# Binder design review: an 88-residue minibinder against a BrnT family toxin

The target is a BrnT family toxin from Betaproteobacteria; the sequence used here may be only one domain of it. BrnT proteins are the toxin half of a bacterial toxin–antitoxin pair.

Target sequence: MHFTCDPNKSRANYFKHGIVLEFAQFLDWTKEVVWQDVRYNYNEVRMSGLVPLEGKLYAVVYVLRAESTRIISLRTANKREVKRYEKNQ

Starting binder: GYTVEEELTFQDLKDDPEALSVAIDQIEENYRPDSARVTIKDGVQAYEPYLEELKEMKADGDILSFTLDADEKNDELIVDVKFPPKSQ

Folding the sequences together gives this model.
């Protein structure tokens, strides 16, 4: 899987959450719980995923492209998201 | 005790699932106030998703109560929350 991101969004994400978007490549995508984000009209199909790495859970927003996955947002999951992940295993 | 007031913009929040919940949790963690008022500029379109977030926060015990008001003239949402008393 090939990951991309907007460098400005990566910098903003680091400021907000302490994590650069490029970190997403290290997550265990084989164990993701995913759904389409339909909260707003984004003019593109956005996916929300809960993806683990080494005992931690991360919340990721991304767009699927033909040959890449573009990462929009990345942070540690909150407790409600952990419950959602556990329910969908 | 005291109240924290914070101003956010919908564009900064829209990309993150649970964005309002995360912001409110950070206010509690950073300041430990009795309550918070969060004004969300350009935010009226987020009324229903944010109402659902606030209901879930209350059901989980993260906040004691909330109000959510839409100021349609100014395109702002105004969120007031009360945090649970600290247990020691």
């Amino acid at each position: 899987m090939h990951f991309t991101c907007d460098p400005n969004k990566s910098r903003a994400n680091y400021f907000k959450h302490g994590i650069v978007l490029e970190f997403a490549q290290f997550l265990d995508w084989t164990k993701e719980v995913v759904w389409q984000d339909v909260r707003y009209n984004y003019n593109e199909v956005r996916m929300s995923g809960l993806v683990p790495l080494e005992g931690k859970l991360y919340a990721v927003v991304y767009v699927l492209r033909a040959e890449s996955t573009r990462i929009i947002s990345l942070r540690t999951a909150n407790k409600r998201e952990v419950k959602r992940y556990e329910k969908n295993q | 005790g005291y109240t924290v007031e914070e101003e956010l913009t919908f564009q900064d929040l829209k990309d993150d699932p649970e964005a309002l919940s995360v912001a409110i949790d950070q206010i509690e963690e950073n300041y430990r106030p009795d309550s918070a008022r969060v004004t969300i500029k350009d935010g009226v379109q987020a009324y229903e998703p944010y109402l659902e977030e606030l209901k879930e926060m209350k059901a989980d015990g993260d906040i004691l109560s909330f109000t959510l008001d839409a100021d349609e003239k100014n395109d702002e949402l105004i969120v007031d929350v009360k945090f649970p008393p600290k247990s020691q």

Every structure here is a computed model, and every gain or loss in binding is a model's score of a predicted interface, not a measurement.

The site on the target is strongly basic. Lys9, Lys16, Lys79, Arg80 and Lys83 lie on helices, Arg46 and Arg75 on strands, and Arg39 in a loop. Among them are two loop aromatics, Tyr40 and Tyr42, a small greasy area at Val61 and Ile72, and a few acidic residues, notably Glu81 and Asp37.

The starting binder meets this surface with its first helix (Phe10 to Asp15), the loop after it (Asp16 to Glu18), one face of helix 2 (Val22, Asp25), and helix 3 with its flanking loops (Ala46, Pro49, Asp60, Asp62). Phe10, Ala46 and Pro49 gather around target Tyr40, while binder acids face the lysines and arginines.

In each round, mutations are made to the running best, which changes only when a variant is predicted to beat it.

## Round 1: Lys14Ile, Asp42Asn, Gln45Pro

With these three mutations, predicted affinity is higher than the start's, and the variant becomes the running best. Lys14, on helix 1, rests on target Tyr40 but also sits near target Arg46, another positive charge. Ile14 keeps the tyrosine contact without that charge, which may be part of the gain. Residue 42 has no steady contact before or after, and residue 45 only grazes Tyr40 in both versions. Elsewhere, binder Asp12 gains a salt bridge with target Lys16, while Asp15 and Glu18 lose theirs with Arg46 and Arg80.

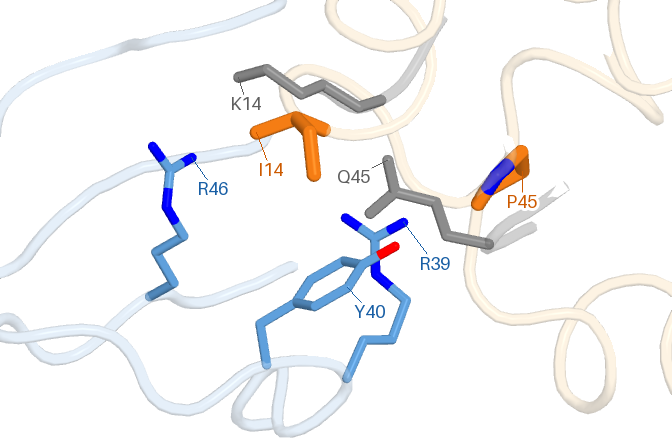
Lys14Ile and Gln45Pro near target Arg39, Tyr40 and Arg46, with the old side chains gray, the new ones orange and the target's residues blue. In every panel, a dashed line is a polar contact in that particular model; the text goes by what most predictions agree on, which may be fewer bonds.

## Round 2: Glu18Asn, Ser21Gly, Lys55Glu

This set is predicted to be beneficial and is carried forward. Glu18, in the loop after helix 1, sits close to target Glu81, so two negative charges face each other. Asn18 is neutral and hydrogen-bonds to Glu81 instead, a likely contributor. At the start of helix 2, Gly21 gives up the serine side chain's hydrogen bond to target Arg80 but keeps the one from its backbone. Residue 55 has no steady contact in either form.

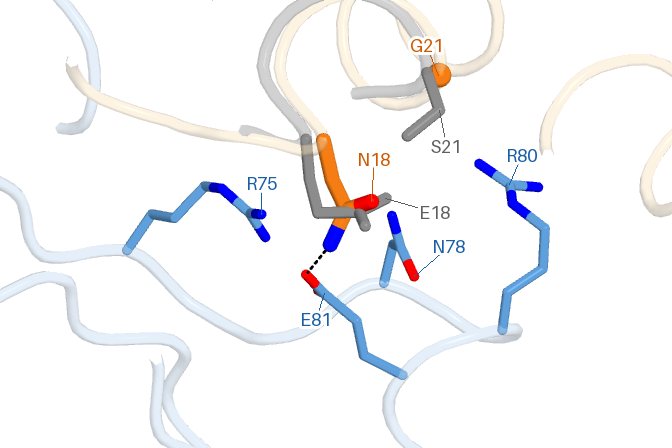
Glu18Asn and Ser21Gly beside target Arg75, Asn78, Arg80 and Glu81.

## Round 3: Gly21Arg, Ala46Gly, Glu56Asp

The calculation strongly disfavors this combination, and the running best stays. Before the change, Gly21's backbone bonds to target Arg80, Ala46 lightly touches Tyr40, and Glu56 on helix 3 lies against Arg80. The variant's placement is too uncertain for its contacts to be read. One plausible problem is Arg21, which would bring a bulky positive charge toward target Arg80, but the three mutations cannot be separated.

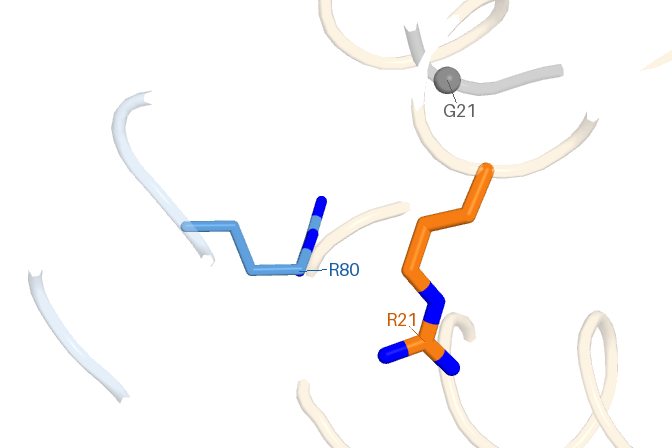
Gly21Arg at the start of binder helix 2, with target Arg80.

## Round 4: Phe10Leu, Asn18Glu, Ala23Val

A large predicted loss follows, and the variant is dropped. Leu10 still covers target Tyr40, though without an aromatic ring. Glu18 forms a salt bridge with target Arg39 but again places a negative charge near Glu81, a possible cost that echoes round 2. Residue 23 has no steady contact either way. The backbone hydrogen bonds around Leu13 and Ile14 also shift, so the blame cannot be assigned to one mutation.

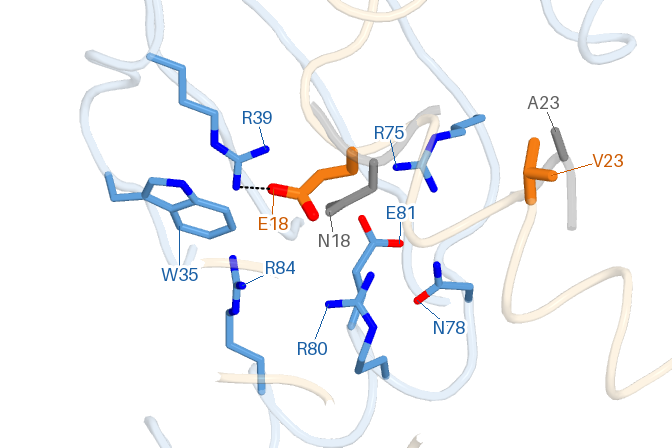
Asn18Glu and Ala23Val, with target residues including Arg39, Arg80 and Glu81.

## Round 5: Asp16Gln, Glu56Met, Asp60Trp

This variant is expected to be a far weaker binder, so the running best is kept. Asp16, in the loop after helix 1, holds a salt bridge with target Arg75; Glu56 lies against Arg80, and Asp60 lightly touches Arg80 and Lys83. All three mutations remove a negative charge facing a basic surface, which probably hurts. No reliable pose exists to show what replaces those contacts.

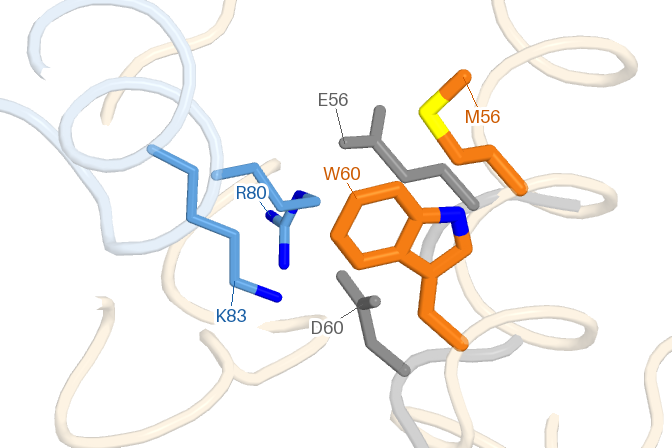
Asp60Trp and Glu56Met laid onto the earlier design's pose, near target Arg80 and Lys83.

## Round 6: Asp15Glu, Asp25Asn, Glu56Lys

Predicted affinity is much lower, and nothing is carried forward. In the running best, Asp15 pairs with target Lys9 and touches Ile72, while Asp25 on helix 2 pairs with Arg80. Asn25 gives up its charge, and Lys56 puts a positive one where Glu56 had met Arg80; like charges there are a reasonable suspect. Glu15 keeps its charge on a longer side chain, and its own effect is hidden because the pose is unreliable.

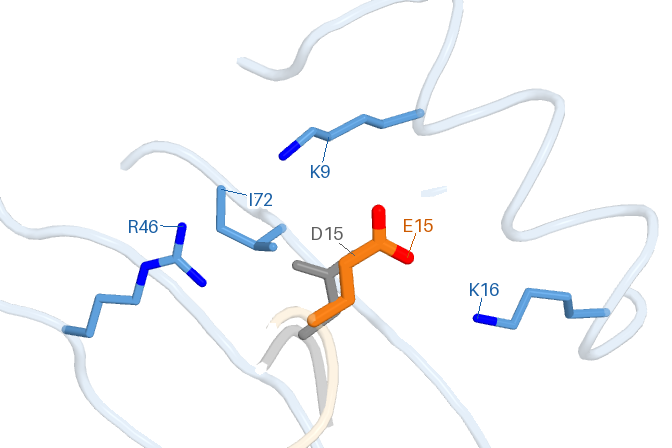
Asp15Glu on binder helix 1, near target Lys9, Lys16, Arg46 and Ile72.

## Round 7: Asp16Trp, Pro17Glu, Asp25Trp

The calculation heavily disfavors this trio, and the running best stands. The two tryptophans replace aspartates that pair with target Arg75 and Arg80. Pro17, which rests on target Arg39, becomes an acid. Losing two salt bridges may outweigh any attraction Glu17 offers, but the model gives no dependable placement for the variant.

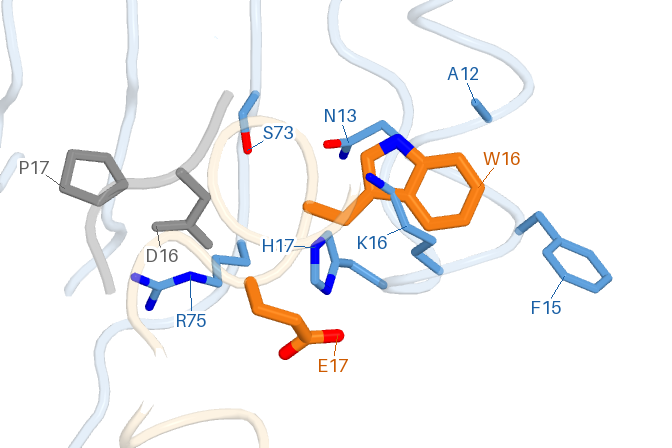
Pro17Glu and Asp16Trp laid onto the earlier design's pose, with target residues including Lys16, His17 and Arg75.

## Round 8: Ile14Phe, Asp15Asn, Asp62Ser

These mutations are predicted to be strongly deleterious, and they are set aside. Phe14 still sits on target Tyr40 and adds contact with Arg46. Asn15 keeps its touch on Ile72 but loses the salt bridge with Lys9, and Ser62 has only hydrogen bonds to Lys79 and Arg80 where Asp62 had salt bridges. The two lost charges offer a likely explanation, although the larger Phe14 could also contribute.

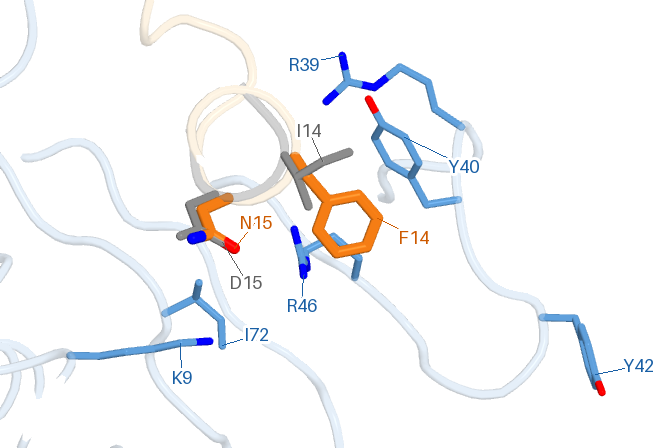
Ile14Phe and Asp15Asn, near target Lys9, Tyr40, Tyr42, Arg46 and Ile72.

## Round 9: Asp16Gly, Gly21Ala

Though small, this pair of mutations brings a large predicted loss, leaving the running best in place. Gly16 has no side chain to pair with target Arg75, which may matter. Ala21 adds just one methyl group where Gly21's backbone bonds to Arg80. Neither mutation is tested alone, and the variant's contacts cannot be read with confidence.

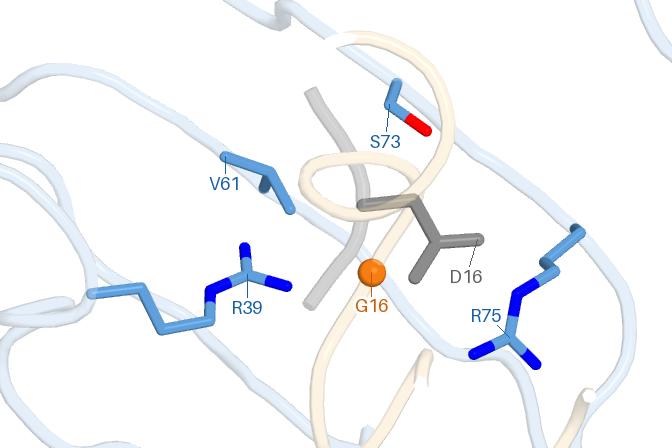
Asp16Gly in the loop after binder helix 1, near target Arg39, Val61, Ser73 and Arg75.

## Round 10: Phe10Trp, Gly21Trp, Glu56Ala

Predicted affinity falls sharply, and the variant is rejected. Trp10 only brushes target Tyr40, which Phe10 had covered well. Trp21 gains contact with Asn78, Arg80 and Glu81 but loses its backbone hydrogen bond to Arg80. Ala56 reaches nothing. The added bulk at 21 is probably a poor trade for that bond, though all three positions change at once.

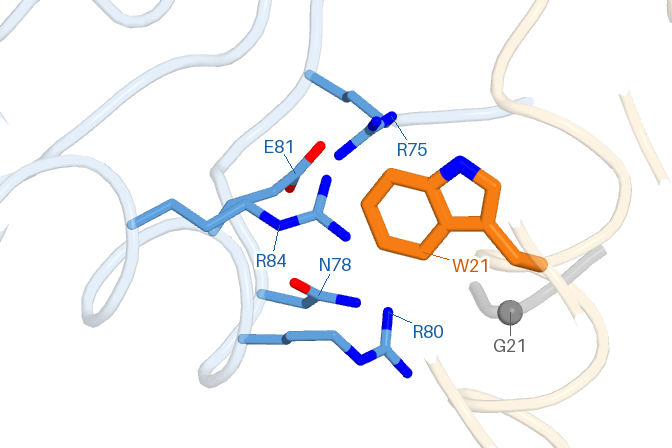
Gly21Trp beside target Arg75, Asn78, Arg80, Glu81 and Arg84.

## Round 11: Ile14Phe, Pro17Gly, Tyr50Asp

This is another large predicted loss, with no change to the running best. Phe14 now contacts target Tyr42 but not Tyr40. Gly17 replaces proline's contact on Arg39 with a backbone hydrogen bond, and Asp50, on helix 3, loses Tyr50's hydrogen bond to Arg39. Less nonpolar cover over the target's tyrosines and Arg39 may explain some of the fall.

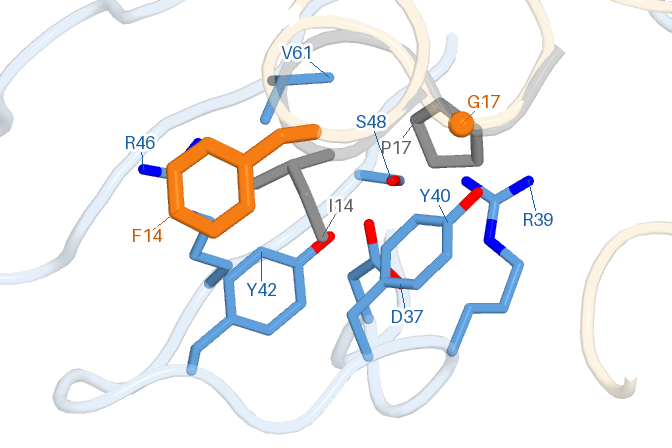
Ile14Phe and Pro17Gly around target Asp37, Arg39, Tyr40, Tyr42 and Arg46.

## Round 12: Gln26Lys, Tyr50Val

Here the variant is expected to be a stronger binder, and it becomes the running best. Gln26, on helix 2, makes no steady contact, whereas the Lys26 side chain hydrogen-bonds to the backbone of target Lys16. Val50 gives up Tyr50's hydrogen bond to target Arg39, but Asn18 gains one to the same residue, and Leu13 settles against Tyr40. These new contacts may repay the loss; which mutation matters more is unresolved.

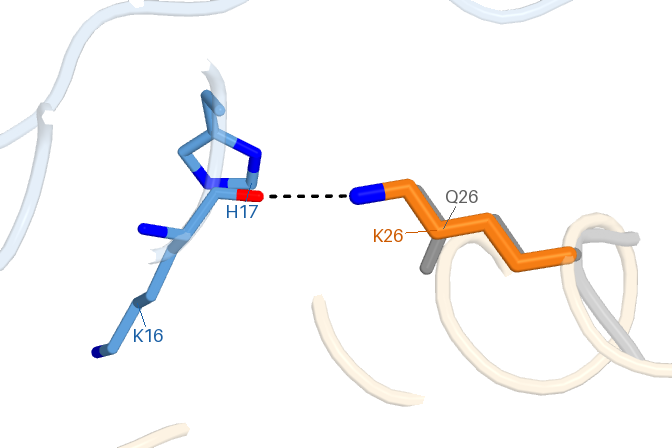
Gln26Lys on binder helix 2, near target Lys16 and His17.

## Round 13: Glu28Arg, Glu56Asp

The pair is predicted to be strongly deleterious and goes no further. Glu28 only grazes target Lys79, and Glu56 has no steady contact in this running best; neither replacement makes one. Yet contacts fade elsewhere: Leu13 with Tyr40, Asn18 with Arg39, and Asp62's packing against Lys79. Swapping a negative for a positive charge near Lys79 is a plausible cause, but the contacts do not fully account for so large a drop.

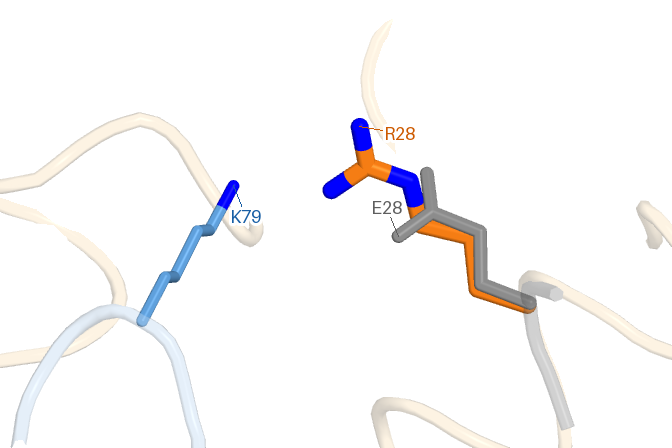
Glu28Arg on binder helix 2, with target Lys79.

## Round 14: Asp15His, Asn18Lys, Asp25Trp

A much weaker binder is predicted, so the running best holds. Asp15 and Asp25 had paired with target Lys9 and Arg80, and Asn18 had hydrogen-bonded to Arg39 and Glu81. The set removes two negative charges and adds a positive one on a basic surface, which is likely unfavorable overall. The modelled pose is too unsure to confirm this.

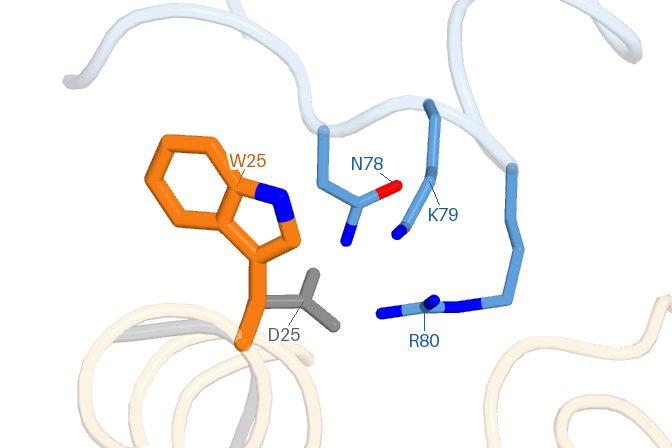
Asp25Trp laid onto the earlier design's pose, near target Asn78, Lys79 and Arg80.

## Round 15: Leu13Arg, Ala46Ile, Glu56Trp

The calculation disfavors this variant by a wide margin, and it is discarded. Leu13 and Ala46 both rest on target Tyr40 in the running best, while Glu56 has no steady contact. Arg13 exchanges a greasy side chain for a charged one on a surface already rich in positive charge, a reasonable suspect. With no trustworthy pose, the effects of Ile46 and Trp56 remain unknown.

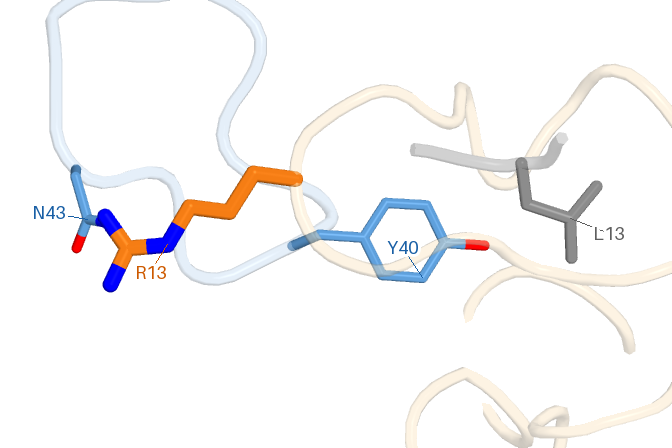
Leu13Arg laid onto the earlier design's pose, near target Tyr40 and Asn43.

## Round 16: Ile14Leu, Asp25Gln

Predicted affinity is lower, a plain loss, and the running best remains. Leu14 keeps target Tyr40 and its backbone bond to Arg46 but loses Tyr42. Gln25 contacts Asn78 and Lys79 and hydrogen-bonds to the Lys79 backbone, yet has no charge to pair with Arg80. Glu56 and Asp60 pick up salt bridges with Arg80, while Asp62 loses its contacts with Lys79. The missing charge at 25 may weigh most, but this round cannot prove it.

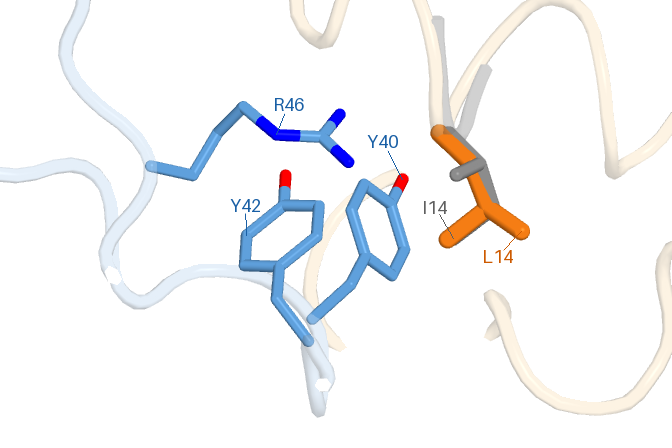
Ile14Leu on binder helix 1, near target Tyr40, Tyr42 and Arg46.

## Round 17: Leu51Lys, Asp60Glu, Lys82Val

This combination is favored by the calculation and becomes the running best. Asp60, on helix 3, only grazes target Arg80. Glu60 carries the same charge on a longer side chain, lies against Arg80 and forms a salt bridge with Lys83, which probably helps. Residues 51 and 82 show no steady contact before or after, so any part they play is not visible at the interface.

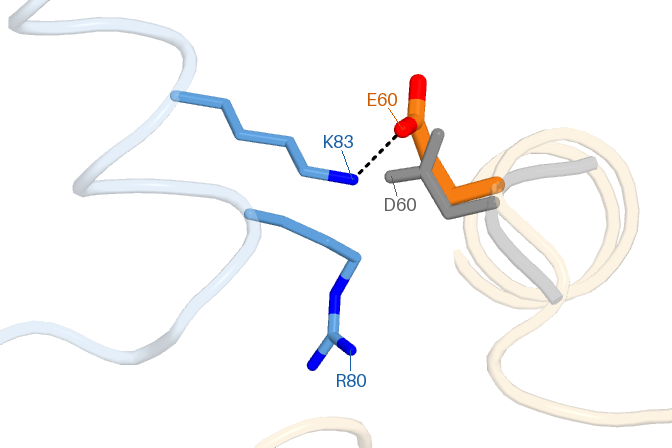
Asp60Glu on binder helix 3, near target Arg80 and Lys83.

## Round 18: Phe10Tyr, Ile14Lys, Pro49Ser

The variant is predicted to bind less well, and it is not adopted. Tyr10 still covers target Tyr40. Lys14 keeps Tyr40 and the backbone bond to Arg46 but loses Tyr42, and it returns a positive charge to a basic neighborhood, a likely cost in line with round 1. Ser49 stays on Arg39 and Tyr40 and even adds a hydrogen bond to the Arg39 backbone, so its contacts do not explain the loss.

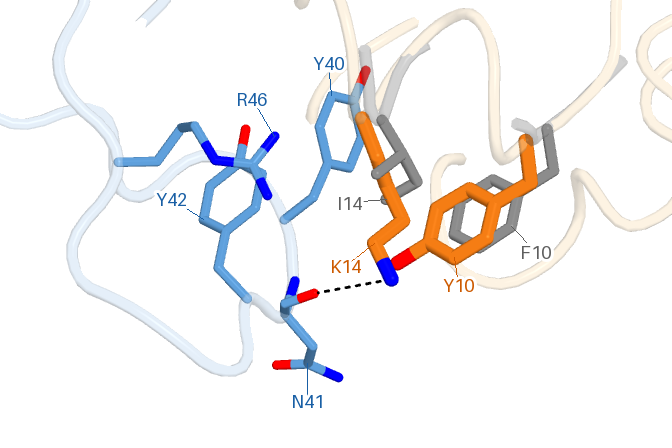
Ile14Lys and Phe10Tyr, near target Tyr40, Asn41, Tyr42 and Arg46.

## The overall best design

The best design is the running best from round 17, with a large predicted gain over the start and a confidently modelled interface.

Final binder: GYTVEEELTFQDLIDDPNALGVAIDKIEENYRPDSARVTIKNGVPAYEPVKEELEEMKAEGDILSFTLDADEKNDELIVDVVFPPKSQ

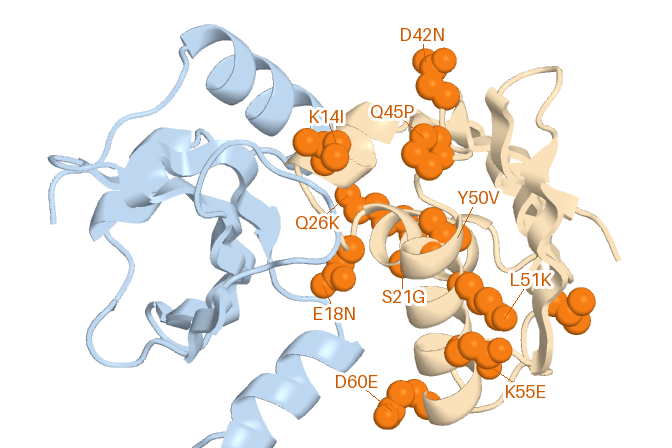
The whole final complex, with the target pale blue, the binder pale orange, and the side chains that differ from the start shown as orange spheres.

## What this target wants from a binder

The predictions favor acidic side chains facing the target's basic residues. Asp15 pairs with Lys9, Asp16 with Arg75, Asp25 with Arg80, and Asp62 with Lys79 and Arg80. Every replacement tried at these positions sits in a losing variant, including Asp15Glu, which keeps the charge. Each came with other mutations, so the pattern is suggestive, not proof. At 60, the longer glutamate appears in a winning set and tryptophan in a losing one. Glu56 is best left alone: all its replacements lost, though always in company.

Around Tyr40 and Tyr42, the predictions favor a nonpolar cover: Phe10, Leu13, Ile14, Ala46 and Pro49. At 14, isoleucine is the preferred choice so far, since variants with lysine, phenylalanine or leucine all fell behind it. Pro17, over Arg39 and Asp37, also looks worth keeping.

Position 18 suits a neutral, polar asparagine, which can reach both Arg39 and Glu81; sets with glutamate or lysine there did worse. Position 21 suits glycine, whose backbone meets Arg80, while sets with alanine, arginine or tryptophan lost.

What to avoid, then, is added positive charge facing the basic patches, loss of the paired aspartates, and bulk at position 21. Lys26 is a reminder that context matters: this lysine, in a winning pair, bonds to the target's backbone. The most useful next step is to test single mutations at 15, 16, 25 and 56, where the evidence is consistent but never isolated.